The target was an FG-GAP repeat-containing protein from Parafilimonas, possibly a single domain of it.

Target sequence: MMLLPNIFHKYRCMKPSLFFTCLFLFIFSTVQSAAQSKKFDTTVKMGEQGFRVECNNKNADKNEVTVSPINLQVSGRKPSFSVYGKVLNAFTDDMNDDGRPDLAICVYSGDNDAIGSVVAISYNADKGFDPIFFPDIYLDAKIREGYKGYDVFSPLTGTLMRKFPVYMPGDAADKPTGGTRVVQYKAMMENGRQSFKVLRSYDTK

Starting antibody Fv, numbered sequentially along each chain: VH: QVQLVESGGNVVQPGRSLRLSCTASGFLLRHYAMHWVRQAPDKGLEWVAIIRFGKDKKFYADSVKGRFTISRDNSKDTLYLQMNSLRAEDTAVYYCAKNMGFALLESLFDVWGQGTTVTVSS VL: DIQMTQSPSTLSASVGDRVTITCRASQSISDYLAWYQQKPGKAPKLLIYKANWYLSGVPSRFSGSGSGTEFTLTISGLQPDDFATYYCQQSKDRITFGQGTKVEIK

Co-folded model of the target and the binder:
């Protein structure tokens, strides 16, 4: 007789995305607290191909990130770059529909490392790696309403998902009451540059 | 639309003080690292100072350290440069510049103001 | 500070020419290099960062390359709009600019 999964796996059957989002935030927060005292060294794969992402996270504000390709033919140097914040997650998917893995690195900054963003790159056999620009949430007046961070990023079938709690006026930092905002992004080529564009945005309660 | 507008440039004597302002619109200043960059007449660009977001850590070029102070008032979306003990070599057009992104790559200046002119002469 | 040296200081060229501007760092800056274009009376405009990553709307005739201490900006098929002063900038350790390269019409 199959045992029920642990409490977190059981919630998959209960659906709706609001409950799953809250549970994921608890799991992410716990992992994030442990990771704040540790180096980030994680390998992410799509099939047999992927990336190893390394960041020692030792500095309070500016950290170096190194990306090592896994089973990808590249010429030139491994990407390394500075970010303002700490790397707390990474994932890979085919986000630009070229059949090759792309990398998203989740960077968190600000008070309590709450403000999330993404450094994303695509693999290009000729040039090594090219950026996929991730839009700055503070430049989108509609989406930023009630935003105070605690973002969770994930792939969904070639798109990038961003979820965060919405704060109503007067909410305490640990008690957002505006539900969860979900933003779905798709990588698109525009003016010779790849960037994520918002496909849709909606709130759940 | 994202915009930066500097003000407060003037002609002053050596040893005097001057405060420059830079007002941001189209974005919230508190979420970005902000810079001052200057350009002396017929010369190249020289980075002057940065204020990082979050804890507002500040760094200065050696040429101005101890004399200049970068600061901001986030309630007014205004960046400041307090310039004390001014010298003739501080004569320049002063630009405020926005760092590209808030939690991303290096000090890269994607939005600039049009500049304000400071002239230090006796 | 890391010194950035550009060459040439001035370059005369005709529309359609291929021009190359070089930038040398006094010590390795990996690929933490940006290129700016500045026209008279205007603020600089960021074109390229990370040596060869391009901002939106930068014409394909602009290309950047290099790493370590040697970097180039190439314009293949110079257009009238490209006559300007170009600056390299490092951000490996603090921020320093090259002295500039003025591209003039021949």
């Amino acid at each position: 007789m199959m045992l029920l999964p642990n409490i977190f796996h059981k919630y998959r059957c209960m659906k709706p995305s609001l409950f799953f989002t809250c549970l994921f935030l608890f799991i992410f927060s716990t992992v994030q607290s442990a990771a704040q005292s540790k180096k980030f060294d994680t390998t992410v794969k799509m099939g047999e191909q992927g990336f190893r992402v390394e960041c020692n996270n030792k500095n309070a504000d500016k950290n170096e990130v190194t990306v090592s390709p896994i089973n990808l033919q590249v010429s030139g140097r491994k990407p390394s770059f500075s970010v303002y914040g700490k790397v707390l997650n990474a994932f890979t998917d085919d986000m630009n529909d070229d059949g090759r893995p792309d990398l998203a690195i989740c960077v968190y900054s600000g008070d309590n490392d709450a403000i999330g963003s993404v450094v994303a790159i695509s693999y290009n056999a000729d040039k090594g790696f090219d950026p996929i620009f991730f839009p700055d949430i503070y430049l989108d007046a509609k989406i930023r309403e009630g935003y105070k961070g605690y973002d969770v990023f994930s792939p969904l079938t070639g798109t990038l998902m961003r979820k965060f709690p919405v704060y109503m006026p007067g909410d305490a930092a640990d008690k957002p009451t505006g539900g969860t905002r979900v933003v779905q992004y798709k990588a698109m080529m525009e003016n010779g540059r790849q960037s994520f564009k918002v496909l849709r945005s909606y709130d759940t309660k | 639309q994202v915009q930066l507008v500097e003000s407060g440039g003037n002609v002053v004597q050596p040893g005097r003080s001057l405060r420059l302002s830079c007002t941001a619109s189209g974005f919230l200043l508190r979420h970005y690292a902000m810079h001052w960059v200057r350009q002396a007449p017929d010369k190249g660009l020289e980075w002057v100072a940065i204020i990082r977001f979050g804890k507002d850590k500040k760094f200065y070029a050696d040429s101005v350290k101890g004399r200049f102070t970068i600061s901001r008032d986030n309630s007014k979306d205004t960046l400041y440069l307090q310039m004390n003990s001014l010298r003739a070599e501080d004569t320049a057009v002063y630009y405020c510049a926005k760092n590209m992104g808030f939690a991303l790559l290096e000090s890269l200046f994607d939005v600039w103001g049009q500049g304000t002119t400071v002239t230090v002469s006796s | 500070d890391i010194q950035m040296t550009q060459s040439p200081s001035t370059l005369s060229a005709s529309v359609g020419d291929r021009v190359t501007i070089t930038c040398r760092a006094s010590q390795s800056i990996s690929d933490y290099l940006a290129w700016y274009q500045q026209k008279p009376g205007k603020a600089p405009k960021l074109l390229i960062y990370k040596a060869n990553w391009y901002l939106s709307g930068v014409p394909s005739r602009f290309s950047g390359s290099g790493s370590g201490t040697e970097f180039t900006l190439t314009i293949s098929g110079l257009q009238p709009d490209d006559f300007a002063t170009y600056y390299c900038q490092q951000s490996k350790d603090r921020i320093t600019f090259g002295q500039g390269t003025k591209v003039e019409i021949k």

All structures and binding outcomes below were predicted by computation, and none was measured.

## Heavy Y32F and light Y54W

Heavy Tyr32 in CDR-H1 hydrogen-bonded to target Asp136 and lay against Tyr138, while light Tyr54 in CDR-L2 grazed target Phe133 and Arg193. In this variant, predicted binding was far weaker than in the starting design, which remained the incumbent. No reliable pose emerged. Losing the hydroxyl that engaged Asp136 was a plausible cause, but the bulkier light Trp54 could also have contributed.

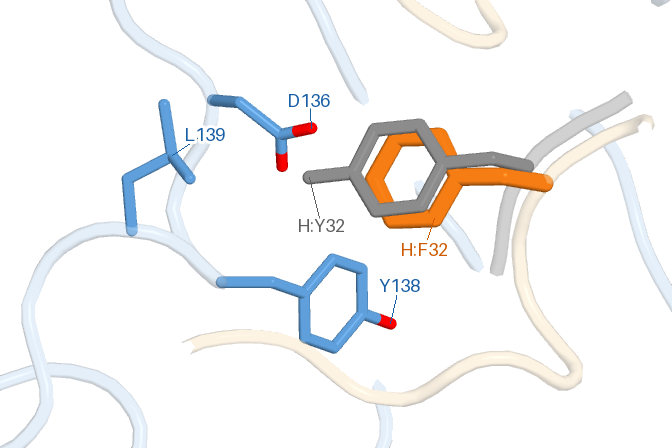
Heavy Y32F near target Asp136, Tyr138 and Leu139, with the old side chain gray, the new one orange and target residues blue. Throughout, dashed lines are the polar contacts of just the one model drawn; the text follows the consensus of the predictions, so the two can differ.

## Heavy K57Y

Heavy Lys57 in CDR-H2 formed a salt bridge with target Asp61. The K57Y variant was predicted to bind far worse and was discarded. The model could not place it with confidence, which suggested that a neutral ring could not replace the positive charge beside this acidic loop.

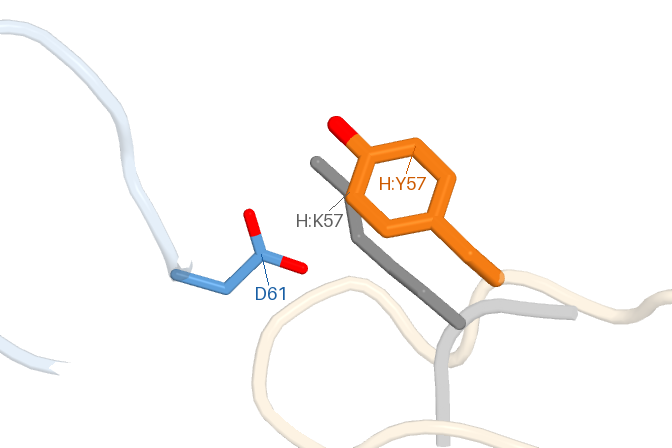
Heavy K57Y beside target Asp61.

## Heavy K57Y, heavy L104W and light Y49V

K57Y recurred with changes at heavy Leu104 in CDR-H3, which contacted target Val119, and light framework Tyr49, which contacted target Phe133. Together they sharply reduced predicted binding, and none was kept. The pose was again uncertain. Since K57Y alone had done as much, the result said little about the other two changes.

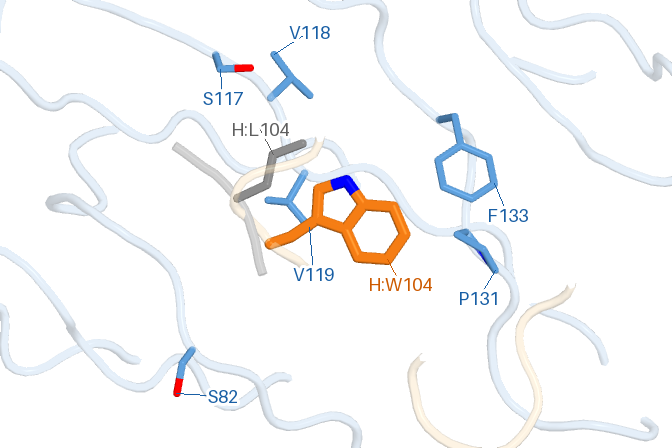
Heavy L104W, laid onto the earlier design's pose, near target Val119, Pro131 and Phe133.

## Heavy Y32V and light L55T

These changes replaced heavy Tyr32, the partner of target Asp136 and Tyr138, and light Leu55 in CDR-L2, which brushed target Arg193. Against the incumbent, the variant lost heavily on predicted affinity and was dropped. Heavy Val32 made no stable contact, light Thr55 still only brushed Arg193, and heavy Lys98 gained a salt bridge to Asp136. Both Tyr32 replacements removed the hydroxyl, pointing to its importance, although neither was tested alone.

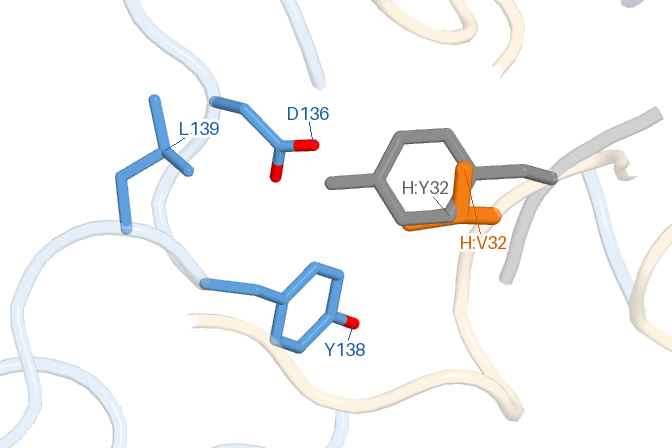
Heavy Y32V near target Asp136, Tyr138 and Leu139.

## Heavy R52Y, heavy F102Y and light Y32W

Heavy Arg52 in CDR-H2 paired with target Asp61, and heavy Phe102 in CDR-H3 rested on target Ile115, Ser117, Asp136 and Tyr138. Light Tyr32 in CDR-L1 hydrogen-bonded to target Glu64 and touched Phe81. When the three changes were modeled, the complex was strongly destabilized, so the incumbent stood. No dependable pose was found. The loss of polar partners for Asp61 and Glu64 may have mattered, but the changes could not be separated.

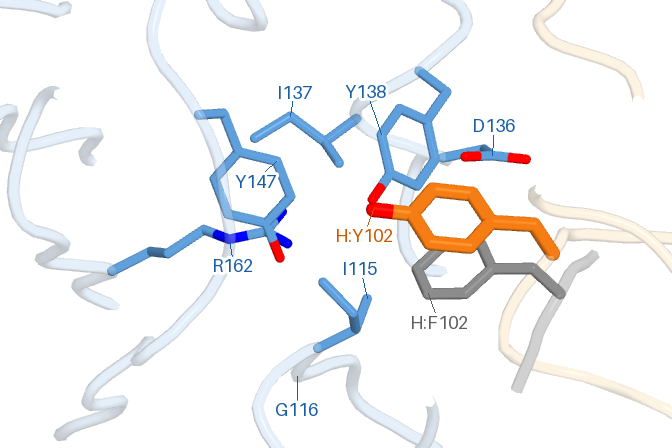
Heavy F102Y, laid onto the earlier design's pose, near target Ile115, Asp136 and Tyr138.

## Light L55Q

Light Leu55 made only marginal contact with target Arg193. In the L55Q variant, predicted binding was stronger, and it became the incumbent. Gln55 hydrogen-bonded to Arg193. Its amide probably supplied an acceptor that leucine lacked, at a reach the shorter threonine had not offered.

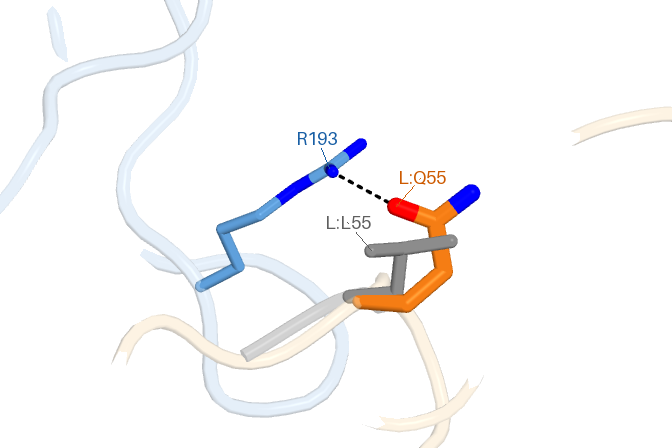
Light L55Q beside target Arg193.

## Heavy S107E

Heavy Ser107 in CDR-H3 had hydrogen-bonded to target Tyr84 at the start but had no stable contact in the incumbent. The S107E variant was predicted to bind better and was carried forward. Glu107 only just reached target Lys62, so attraction between their opposite charges was a likelier explanation than packing.

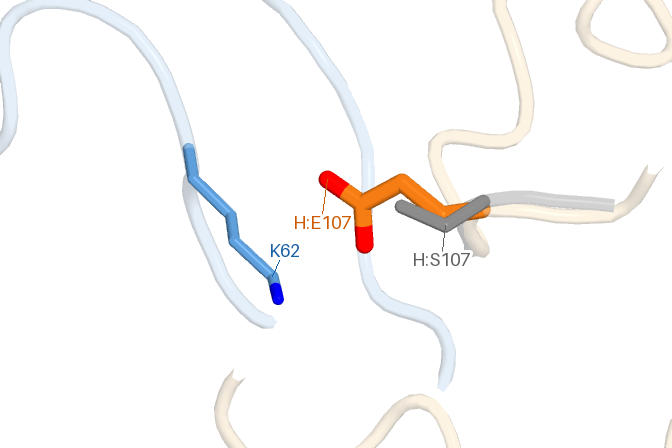
Heavy S107E beside target Lys62.

## Heavy K55V and heavy L105E

Heavy Lys55 in CDR-H2 had no consistent target contact. Heavy Leu105 in CDR-H3 lay against target Lys62 and Tyr84 and shared a backbone hydrogen bond with Ser82. The two changes greatly reduced predicted binding and were discarded. Val55 made no stable contact, Glu105 merely grazed Ser82, and light Trp53 lost its bond to the target Phe129 backbone. A carboxylate may have been poorly accommodated against the target strand, though removing the Lys55 charge could also have counted.

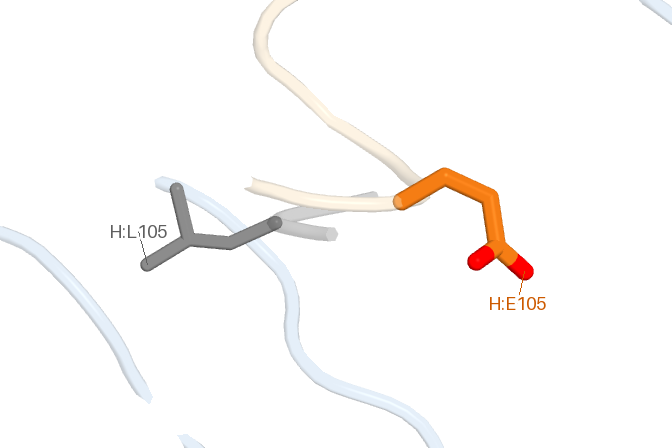
Heavy L105E, with the old binder laid onto the new pose and no target residue close enough to draw.

## Heavy L105F

Heavy Leu105, in contact with target Lys62, Ser82 and Tyr84, was next changed alone. The variant roughly tied with the incumbent on predicted affinity and was not adopted. Phe105 touched Ser82 and Tyr84 only lightly, without the backbone bond, and light Lys50 lost contact with target Phe81. The contacts did not explain why these losses cost so little.

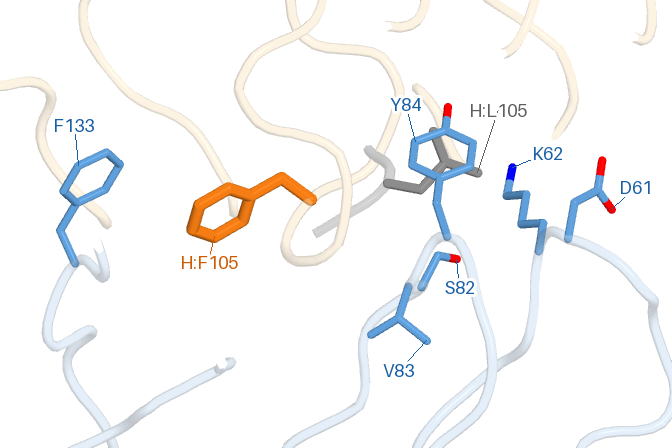
Heavy L105F near target Lys62, Ser82 and Tyr84.

## Heavy F53H, G54K and L105G

In heavy CDR-H2, Phe53 rested on target Tyr84 and Ser109, while Gly54 had no stable contact. Heavy Leu105 still met target Lys62, Ser82 and Tyr84. When these changes were modeled, the complex was stabilized, and all three entered the incumbent.

His53 stayed on Tyr84. Lys54 formed a salt bridge with target Asp113, hydrogen-bonded to the Ala60 backbone and lay against Asp61. Gly105 kept the Ser82 bond and added one from its backbone to Lys62. A positive charge among acidic loops and a more flexible CDR-H3 were both plausible benefits, but neither was isolated.

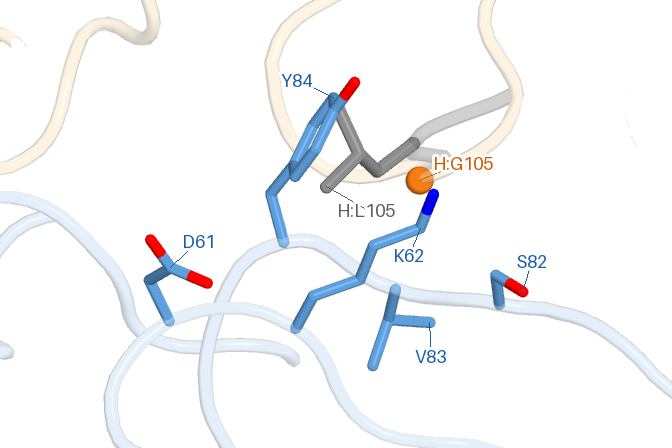
Heavy L105G near target Lys62, Ser82 and Tyr84.

## Light K50I

Light Lys50 in CDR-L2 hydrogen-bonded to the backbone of target Ser80. In the K50I variant, predicted binding was weaker, and lysine was retained. Ile50 only skimmed target Phe81. New contacts elsewhere, including a bond from heavy Glu106 to the target Ser82 backbone, apparently did not offset the lost hydrogen-bond donor.

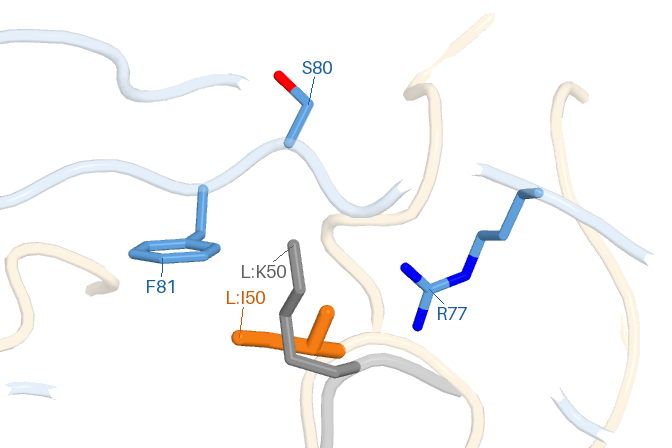
Light K50I near target Arg77, Ser80 and Phe81.

## Heavy G105V

Heavy Gly105 bonded through its backbone to target Lys62 and Ser82. The G105V variant was predicted to bind worse and was dropped. Val105 kept the Ser82 bond and packed against target Lys62 through its side chain, as well as Ser82, Val83 and Tyr84, but lost the hydrogen bond to Lys62. Its branching next to the backbone may have constrained the loop, outweighing the added packing.

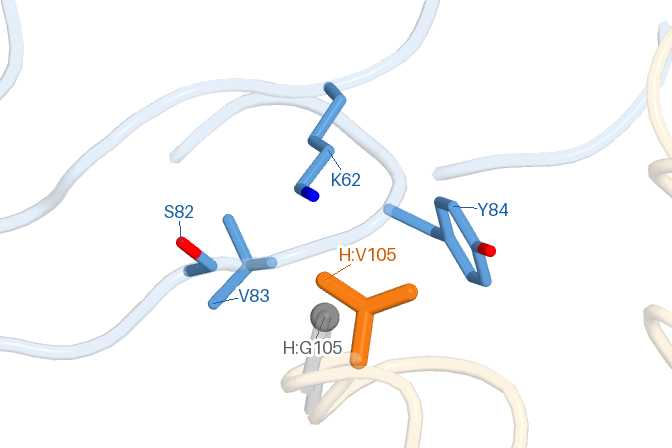
Heavy G105V near target Lys62, Ser82, Val83 and Tyr84.

## Heavy F102E

Heavy Phe102 covered target Ile115, Ser117, Asp136 and Tyr138. F102E left predicted binding about as it was, and the incumbent kept phenylalanine. Glu102 hydrogen-bonded to Ser117 but sat near the like-charged Asp136, while heavy Leu28 and His31 picked up contacts with Tyr138 and Ile115, respectively. These gains and losses may have canceled.

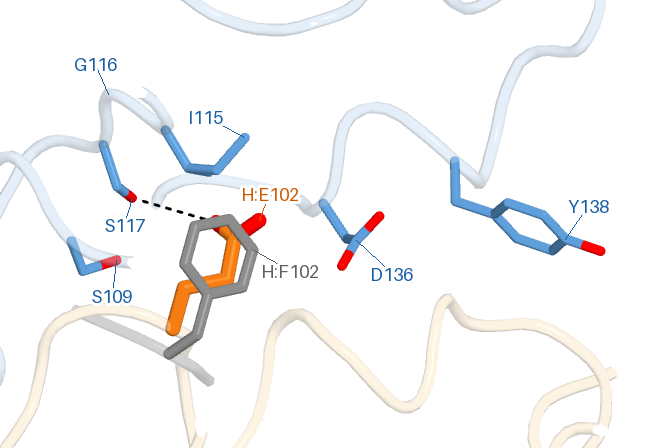
Heavy F102E near target Ile115, Ser117, Asp136 and Tyr138.

## Heavy G101S and light R94S

Neither heavy Gly101 in CDR-H3 nor light Arg94 in CDR-L3 had a stable target contact. The variant won on predicted affinity and replaced the incumbent. Ser101 grazed target Tyr84, and Ser94 remained out of steady contact. Heavy Leu28, Lys54 and Leu104 gained packing on target Tyr138, Gly110 and Val119, respectively, while Lys54 left Asp61 and heavy Phe102 left Tyr138. The benefit was probably indirect and could not be assigned to either change.

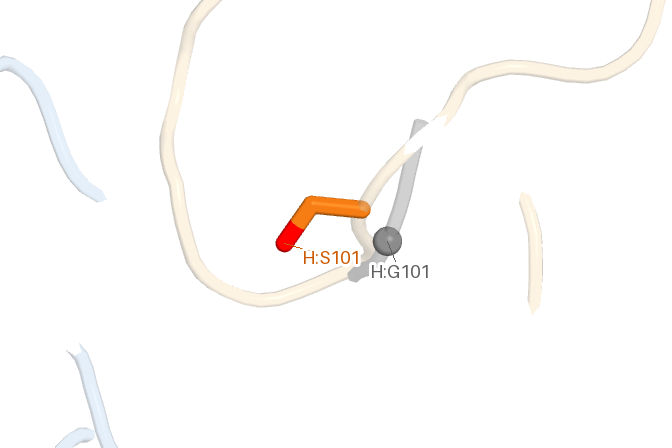
Heavy G101S, with no target residue close enough to draw.

## Heavy R52Y, heavy A103L and light Y54G

Heavy Arg52 paired with target Asp61 and lay on Tyr84, close to the like-charged Lys62. Heavy Ala103 in CDR-H3 shared a backbone bond with Tyr84 and touched target Val107, while light Tyr54 brushed target Arg193. When the changes were modeled, the complex was greatly destabilized, and none was kept.

Tyr52 retained only the Tyr84 contact, Leu103 extended to target Ser117, Val118 and Val119, and Gly54 still brushed Arg193. Heavy Lys57 regained a salt bridge to Asp61, but heavy Lys54 lost its bridge to Asp113. Disrupted charge pairing was a plausible cause, as was crowding by Leu103.

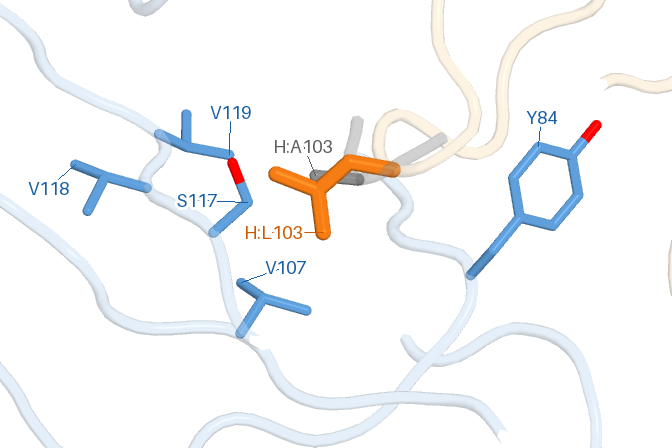
Heavy A103L near target Tyr84, Val107 and Val119.

## The resulting design

The best design combined heavy F53H, G54K, G101S, L105G and S107E with light L55Q and R94S. It was predicted to bind far better than the start, with a confidently modeled interface.

Final sequence: VH: QVQLVESGGNVVQPGRSLRLSCTASGFLLRHYAMHWVRQAPDKGLEWVAIIRHKKDKKFYADSVKGRFTISRDNSKDTLYLQMNSLRAEDTAVYYCAKNMSFALGEELFDVWGQGTTVTVSS VL: DIQMTQSPSTLSASVGDRVTITCRASQSISDYLAWYQQKPGKAPKLLIYKANWYQSGVPSRFSGSGSGTEFTLTISGLQPDDFATYYCQQSKDSITFGQGTKVEIK

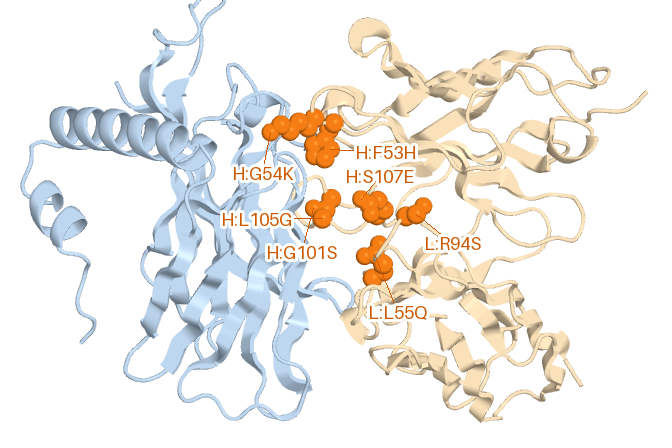
The whole final complex, with the target pale blue, the binder pale orange and side chains that differ from the start as orange spheres.

The predictions favored a CDR-H3 whose backbone paired with target Ser82 and Tyr84 through heavy Gly105 and Ala103, with hydrophobic heavy Leu104 on target Phe81 and Val119. Around this core they favored complementary charges: heavy Arg52 and Lys54 for target Asp61 and Asp113, and heavy Glu107 for target Lys62, with which it finally formed a salt bridge. Hydrogen-bonding side chains suited heavy Tyr32 at target Asp136, light Tyr32 at Glu64, light Lys50 at the Ser80 backbone and light Gln55 at Arg193. Light Trp53 supplied aromatic packing on target Ile121 and Pro131.

Heavy position 102 tolerated glutamate as well as phenylalanine. The predictions argued against tyrosine at heavy 57 in the starting design, isoleucine at light 50 and valine at heavy 105 and, less directly, against replacing heavy Tyr32 or Arg52. Extra hydrophobic contact was not favored where it came at the cost of a salt bridge or hydrogen bond.